The binder covers a mostly helical surface of a helix-turn-helix domain protein from Pseudomonadota. It lies along the target's C-terminal helix, where charged side chains are interspersed with leucines, and reaches across to part of the N-terminal helix.

The target sequence is: MSINIYFGRVVKQLRDTNRLSQEALAERADLNRTYLGEVERGVAIPSLATISKIATALNLPTSDLIARSERLLHDEKSRSELARVD

The starting binder is a nanobody: EVQLVESGGGQVETGGSLRLSCQASGSIFSPYLMAWFRQRPGKEREFVATIGSVLGTTTYGSSVKGRFTISRDNAKSTVYLQMNSLKPEDTAVYYCYAKYFSTKSWGQGTQVTVSS

Predicted structure:
């Protein structure tokens, strides 16, 4: 569940970097736009197939998208840990 | 494991500015969360600022927020700390810190002295 939130944030960041609207990315990935919005907010739990379609639409390997999501989860955990020491 | 070397420390008057640099080597820099800590005379090491590896999200210690800015340049394997409106209370040894999952690295520190 928590990884899905970070996955959604990574998708949004990459979409913004590519200057794509949710509608444009959803069209490229062959997904419903409302569903993509739910994925970006961490509400929907995408299948591996859905993750692959999103990665392809963003022009990167599926493994890269997943790895970015894992790094973000770890970054946020580490930031919270460091800030509590203060 | 990444090796970290700080630079840019020195003596500056109250109200002045300094920019610290931390050069990373020995490993790929980009996946590391980077941070600055400081140790003031007679005090424990304290958190100053951090910047994430994916979104570049920053967090600051309350005593430096609004005055200090952390940034990173992955192409140069470098993290910076821009310190403005310096106060005598900012006098400390400043340490660069890198984290990647369970791997943690510290620099040896650079002295910043703010005179009145």
């Amino acid at each position: 569940m928590s990884i899905n939130i970070y996955f959604g944030r990574v998708v949004k960041q990459l979409r913004d970097t590519n200057r794509l609207s949710q509608e444009a990315l959803a069209e490229r990935a062959d997904l419903n736009r409302t569903y993509l919005g739910e994925v970006e907010r961490g509400v929907a739990i995408p299948s591996l197939a859905t993750i692959s379609k999103i990665a392809t639409a963003l022009n990167l390997p599926t493994s890269d998208l997943i790895a970015r999501s894992e790094r973000l989860l770890h970054d946020e955990k580490s930031r919270s840990e460091l800030a509590r020491v203060d | 494991e990444v090796q970290l070397v700080e630079s840019g420390g020195g003596q500056v008057e109250t109200g002045g500015s300094l920019r610290l640099s931390c050069q990373a080597s020995g490993s790929i820099f980009s996946p590391y969360l980077m941070a600055w800590f400081r140790q003031r005379p007679g005090k424990e090491r304290e958190f100053v600022a951090t910047i994430g590896s994916v979104l570049g999200t920053t967090t600051y210690g309350s005593s430096v927020k609004g005055r200090f800015t952390i940034s990173r340049d992955n192409a140069k394997s470098t993290v910076y700390l821009q310190m403005n409106s310096l106060k005598p209370e900012d006098t400390a040894v400043y340490y660069c810190y890198a984290k990647y999952f369970s791997t943690k690295s510290w620099g040896q520190g650079t002295q910043v002295t703010v005179s009145s």

Numbering runs sequentially along each chain rather than by an antibody scheme, and all mutations are in the binder. Every structure and outcome here is computed, and none has been measured at the bench.

The binder bearing Thr50Val, Thr57Ala and Tyr100His is predicted to outperform the starting design. Thr50 in CDR2 touches only target Arg79, whereas valine also reaches Leu82, plausibly because a methyl suits that leucine better than a hydroxyl. Ala57 stays against Arg79, binder Thr58 gains a backbone hydrogen bond to it, and His100 grazes target Arg71. Credit cannot be divided, and all three mutations enter the running best.

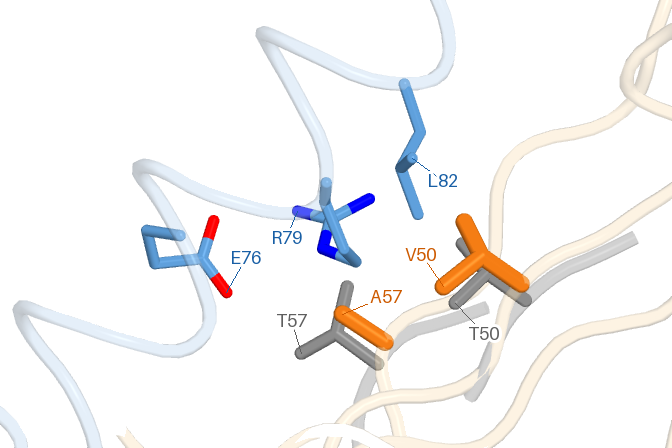
Thr50Val and Thr57Ala near target Glu76, Arg79 and Leu82, with old side chains gray, new ones orange and target residues blue. Here and below, any dashes link polar atoms that lie close in one sampled model; only those that persist from model to model count as bonds in the text.

With Ser53Tyr and Tyr97Asp, predicted binding deteriorates sharply versus the running best. No reliable pose emerges. Ser53 in CDR2 normally hydrogen-bonds to target Asp75 through both side chain and backbone, an arrangement a bulky ring may disrupt. Aspartate at 97 could also put a charge near target Leu82, which the tyrosine brushes.

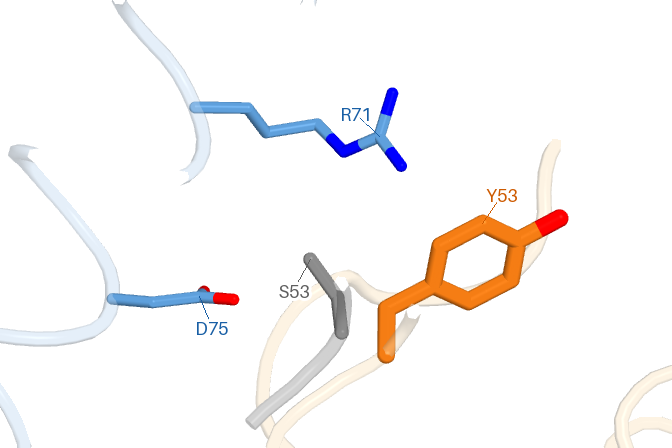
Ser53Tyr laid onto the earlier design's pose, with target Arg71 and Asp75.

If Ala57Asp and Thr58Glu were made, binding would probably be compromised. Asp57 forms a salt bridge with target Arg79 but also sits near target Glu76, a like charge. Glu58 loses the threonine's backbone hydrogen bond to Arg79. Those costs seem to outweigh the new ion pair.

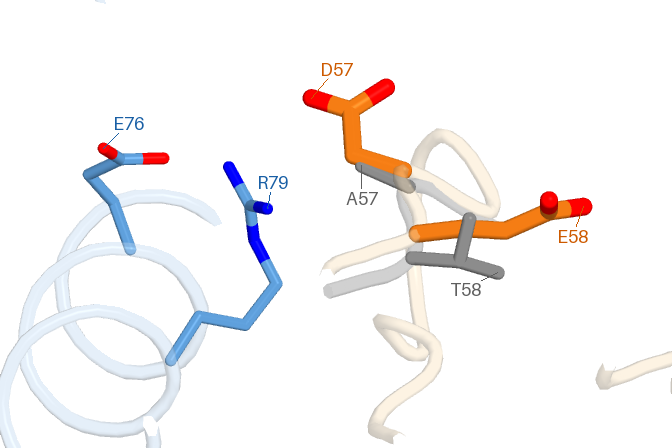
Ala57Asp and Thr58Glu with target Glu76 and Arg79.

Following Ala35Val and Phe101Ala, the complex shows improved binding in the prediction. Ala35 scarcely reaches target Leu82, while valine packs against it, and this hydrophobic contact may offset CDR3's loss of the Phe101 contacts with target Glu70 and His74. At target Asp86, binder Ser62 gains a hydrogen bond and binder Glu46 is no longer close, though binder Phe47 loses its contacts there and with Ala83. Both mutations are carried forward.

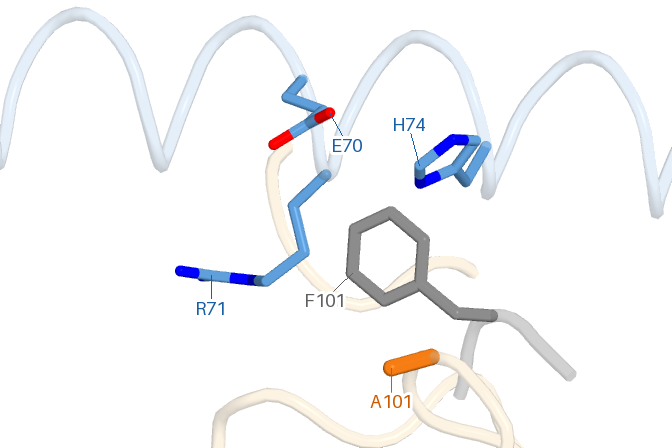
Phe101Ala with target Glu70, Arg71 and His74.

The binder bearing Pro31Val and Leu33Ser is expected to fall far below the running best. In CDR1, valine rests on target Arg71 as proline does, but Ser33 hardly reaches target Asp75, which the leucine covers. Binder Lys99 also loses its hydrogen bond to target Ser78. The small serine may leave a gap.

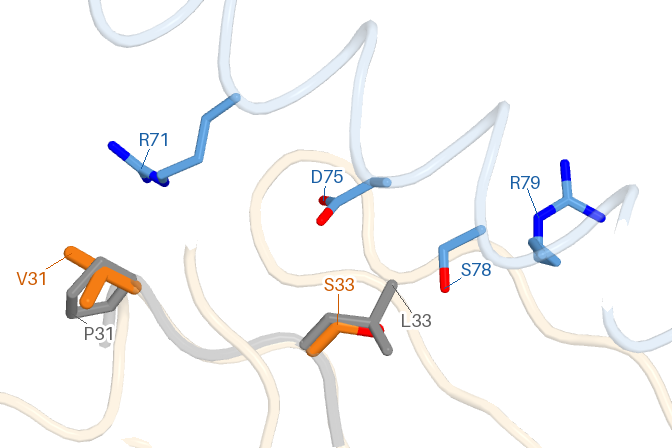
Leu33Ser and Pro31Val with target Arg71, Asp75, Ser78 and Arg79.

With Leu33Phe and Thr58Ala, predicted binding drops steeply. The binder cannot be placed with confidence, so the new contacts are unknown. The mutations alter both the leucine lying against target Asp75 and the residue whose backbone binds target Arg79, and either could be responsible.

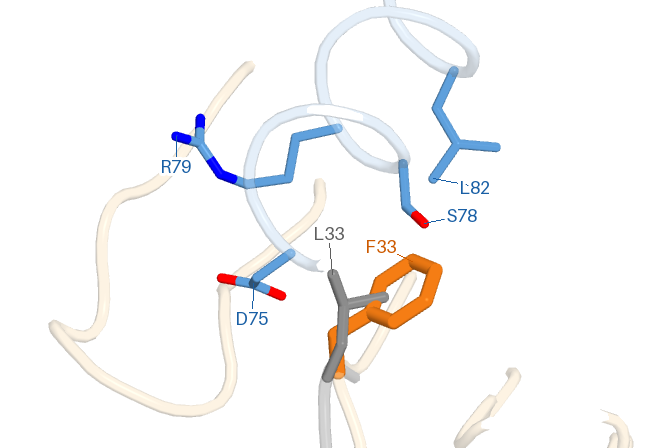
Leu33Phe with target Asp75, Ser78, Arg79 and Leu82.

If Leu33Arg, Val50Leu and Val54Leu were made, binding would probably be severely compromised. Again the pose is uncertain. Arginine might seem a natural partner for target Asp75, but all three side chains grow at occupied sites: Val50 already meets target Arg79 and Leu82, and Val54 meets target Arg71 and Leu72. Crowding is a reasonable guess.

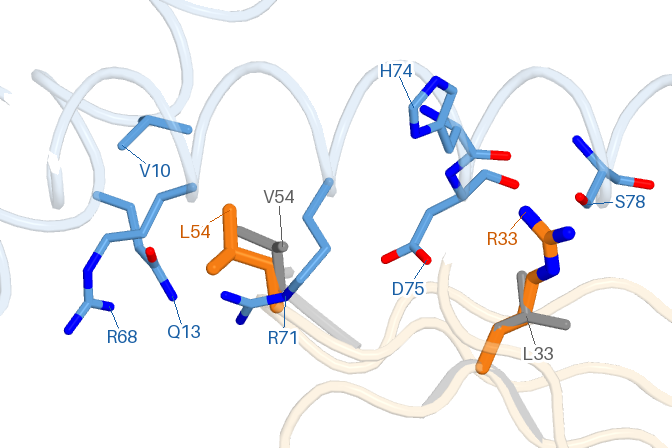
Val54Leu and Leu33Arg laid onto the earlier design's pose, with target residues including Gln13, Arg71 and Asp75.

Following Leu33Trp and His100Ser, the modelled complex shows greatly impaired binding. There is no dependable pose to inspect. Tryptophan may fit poorly where leucine meets target Asp75, and serine removes the CDR3 ring that by now leans on target Arg71.

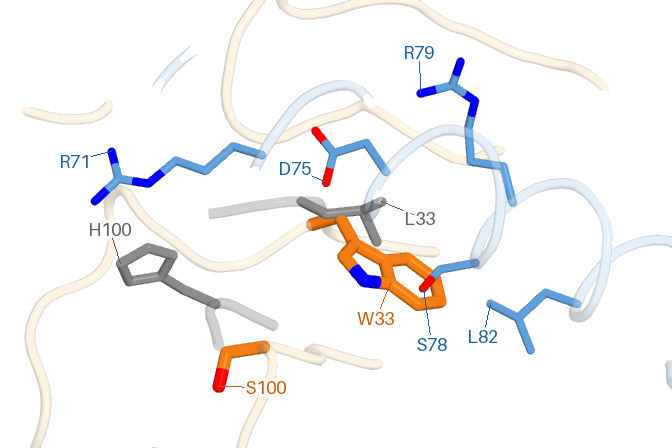
Leu33Trp and His100Ser with target Arg71, Asp75, Ser78, Arg79 and Leu82.

The binder bearing Pro31Leu and Gly56Leu is predicted to outperform the running best. Leu31 takes over the proline's contact with target Arg71, while position 56 has no consistent target contact before or after. Leucine may cover the arginine's aliphatic stem better, but the contacts do not explain the gain. Both mutations join the running best.

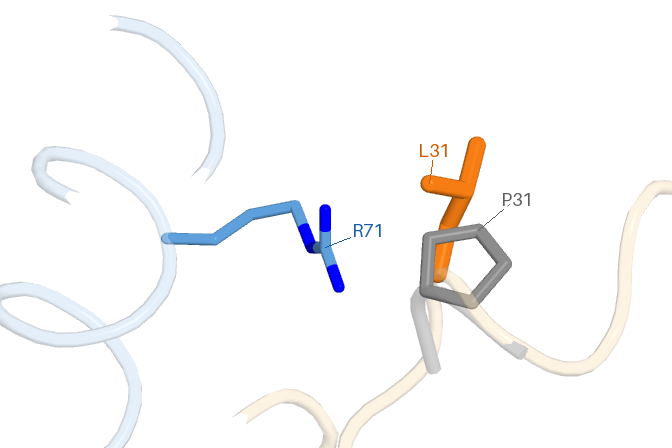
Pro31Leu with target Arg71.

With Leu33His and Val54Gln, computed binding deteriorates greatly. No convincing pose is found. Both mutations make a hydrophobic contact polar, at target Asp75 and at Arg71 and Leu72 respectively. Disturbing Val54 may also endanger its backbone hydrogen bonds to target Gln13 and Asp75.

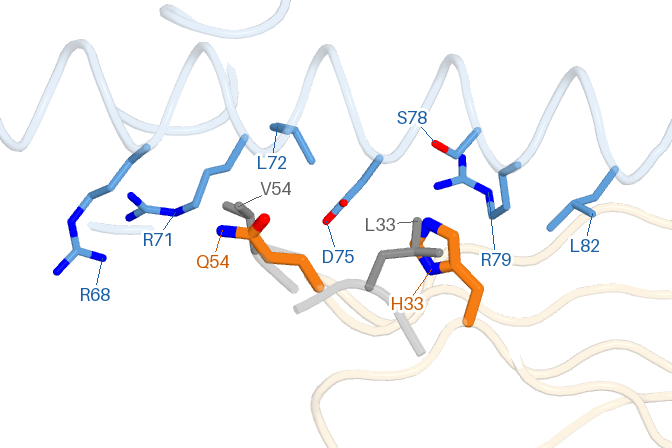
Val54Gln and Leu33His with target residues including Arg71, Leu72 and Asp75.

If Val50Ile and Ser53Gly were made, binding would probably be much weaker. The pose is unresolved. Glycine lacks the hydroxyl of Ser53, which in the running best hydrogen-bonds to target Arg71 and Asp75, and it may loosen the loop. Isoleucine adds a carbon where valine already contacts target Arg79 and Leu82.

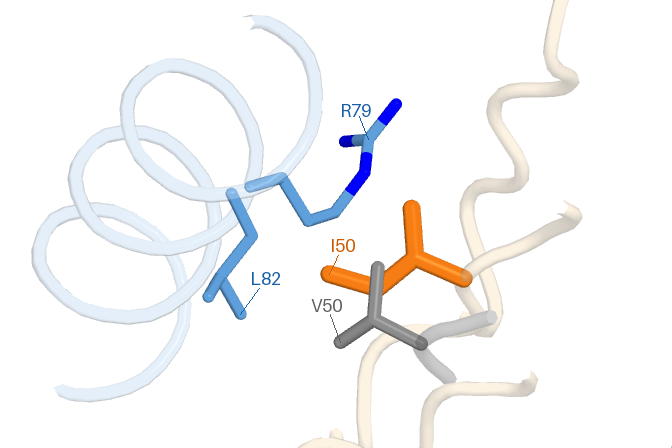
Val50Ile with target Arg79 and Leu82.

Following Ile28Thr and Val54Ile, the complex shows impaired binding in the prediction. Position 28 makes no stable target contact in either form. Ile54 keeps the contacts with target Arg71, Leu72 and Asp75 and adds Arg68, but loses the backbone hydrogen bond to target Gln13. The extra bulk may nudge CDR2 out of place.

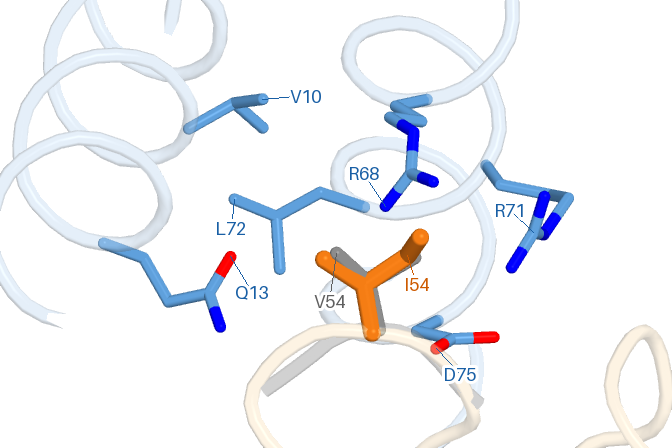
Val54Ile with target residues including Gln13, Arg68, Arg71, Leu72 and Asp75.

The binder bearing Leu31Ile and Gly52Leu is expected to underperform the running best by a wide margin. Ile31 still rests on target Arg71. Gly52 only skims the helix, whereas leucine presses on target Asp75, Glu76 and Arg79. Binder Val54 loses both backbone hydrogen bonds and binder Ala57 leaves Arg79, suggesting that the new side chain props the loop away.

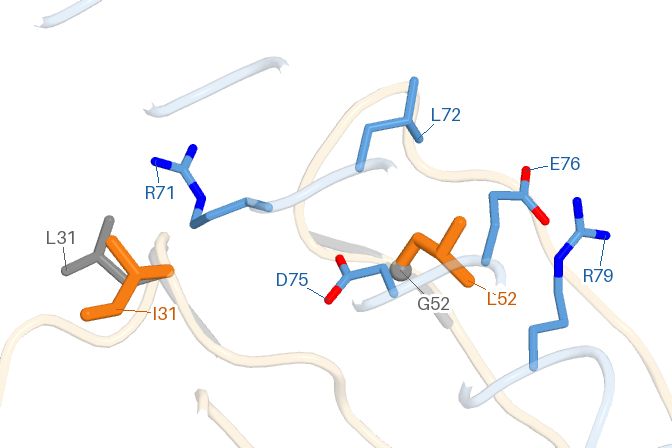
Gly52Leu and Leu31Ile with target Arg71, Leu72, Asp75, Glu76 and Arg79.

With Leu33Phe and Thr59Ser, predicted binding falls a long way. Phe33 extends beyond target Asp75 to Ser78, Arg79 and Leu82, and Ser59 preserves the threonine's hydrogen bond to Arg79. Yet binder Val54 loses its bond to target Gln13. Both designs containing Phe33 fare badly, hinting that its broader contact comes at the expense of fit.

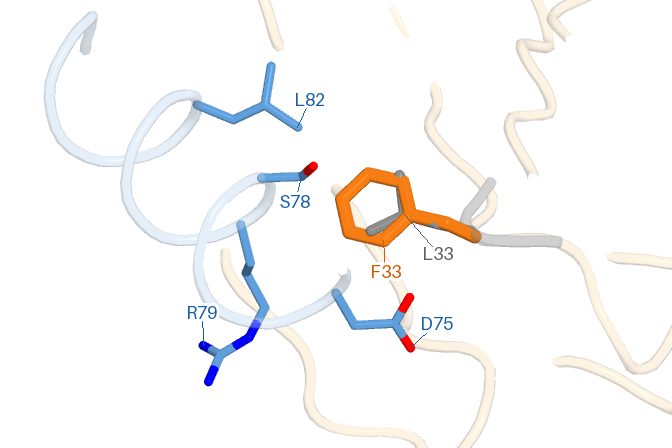
Leu33Phe with target Asp75, Ser78, Arg79 and Leu82.

If Leu31Arg, Leu33Ile and Leu55Ile were made, binding would probably suffer heavily. Ile55 retains the leucine's contacts with target Arg9, Gln13 and Leu72, so the visible losses are in CDR1. Arg31 largely withdraws from target Arg71, perhaps through repulsion, and Ile33 merely brushes target Asp75 and Ser78. Leucine's shape may matter as much as its hydrophobicity.

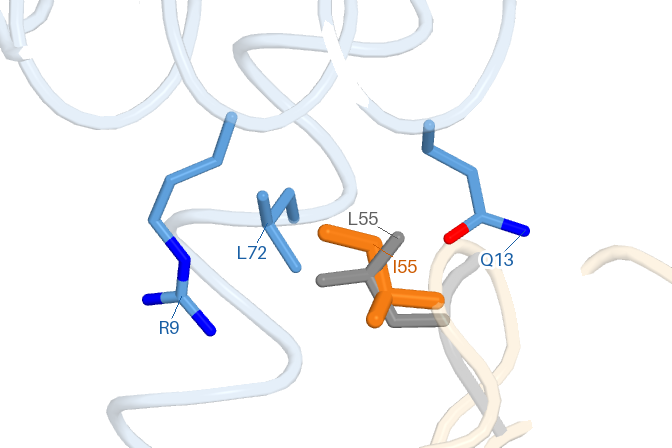
Leu55Ile with target Arg9, Gln13 and Leu72.

Following Leu31Glu, Val50Thr and Ala57Ile, the modelled complex shows much weaker binding. Glu31 lies against target Arg71 without forming a salt bridge, and Thr50 gives up target Leu82. Ile57 still touches target Arg79, but the backbone hydrogen bonds of binder Val54 and Thr58 disappear. Reversing the earlier polarity change at 50 and size change at 57 may unseat CDR2.

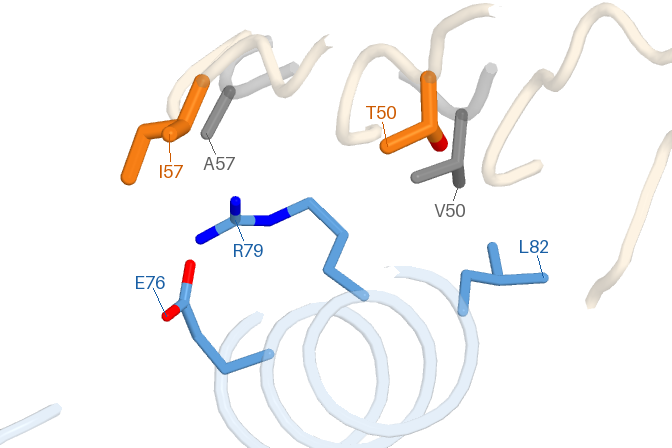
Val50Thr and Ala57Ile with target Glu76, Arg79 and Leu82.

The binder bearing Leu33Lys and Ser53Asn is predicted to do far worse than the running best. It has no trustworthy pose. Lysine could in principle pair with target Asp75, and asparagine could hydrogen-bond to it, but chemical complementarity may be insufficient without the geometry of leucine and serine.

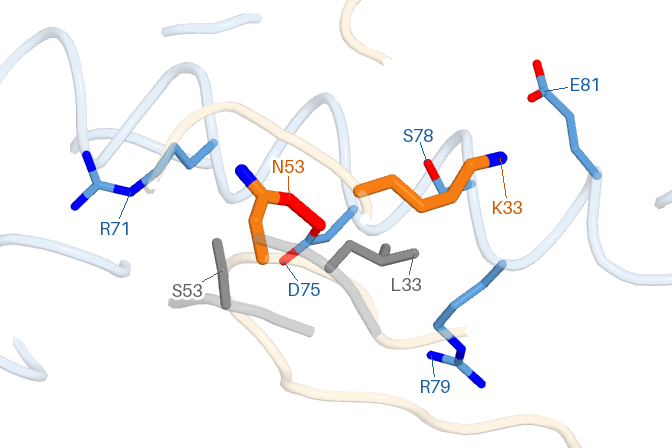
Ser53Asn and Leu33Lys with target Arg71, Asp75, Ser78, Arg79 and Glu81.

With Leu31Asn, Ala57Gly and Thr59Arg, computed binding deteriorates drastically. No pose is well supported. Asparagine replaces a nonpolar contact with target Arg71, glycine removes the methyl against target Arg79, and arginine puts a like charge where Thr59 hydrogen-bonds to Arg79. Any of these could contribute.

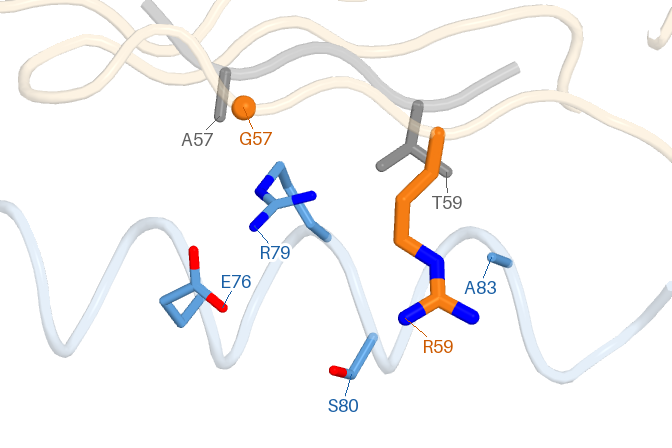
Thr59Arg and Ala57Gly with target Glu76, Arg79, Ser80 and Ala83.

The best design overall carries Pro31Leu, Ala35Val, Thr50Val, Gly56Leu, Thr57Ala, Tyr100His and Phe101Ala. Its interface is confidently modelled, and it is predicted to bind far better than the start.

Its sequence is: EVQLVESGGGQVETGGSLRLSCQASGSIFSLYLMVWFRQRPGKEREFVAVIGSVLLATTYGSSVKGRFTISRDNAKSTVYLQMNSLKPEDTAVYYCYAKHASTKSWGQGTQVTVSS

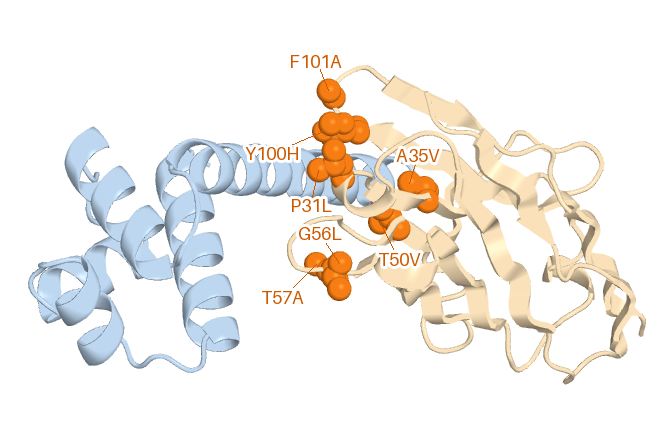
The whole final complex, with the target pale blue, the binder pale orange and side chains that differ from the start as orange spheres.

Since the mutations always come in groups, preferences at single positions remain inferences. The predictions favor hydrophobic cover for target Leu82, from binder Val35, Phe37, Phe47 and Val50, and leucines at binder positions 31, 33 and 55, against target Arg71, Asp75 and Leu72 respectively. Every design replacing Leu33 does far worse.

They also favor a compact CDR2 that keeps its hydrogen bonds: Ser53 to target Arg71 and Asp75, the Val54 backbone to target Gln13 and Asp75, and the Thr58 backbone and Thr59 to target Arg79, with glycine at 52 and alanine at 57. Binder Lys99 and Ser62 add bonds to target Ser78 and Asp86. What the predictions disfavor is extra bulk at binder positions 50, 52 to 54 and 57, and charges added to match the helix. Charged as this surface is, it appears to want well-fitted nonpolar side chains around a set of closely placed hydrogen bonds.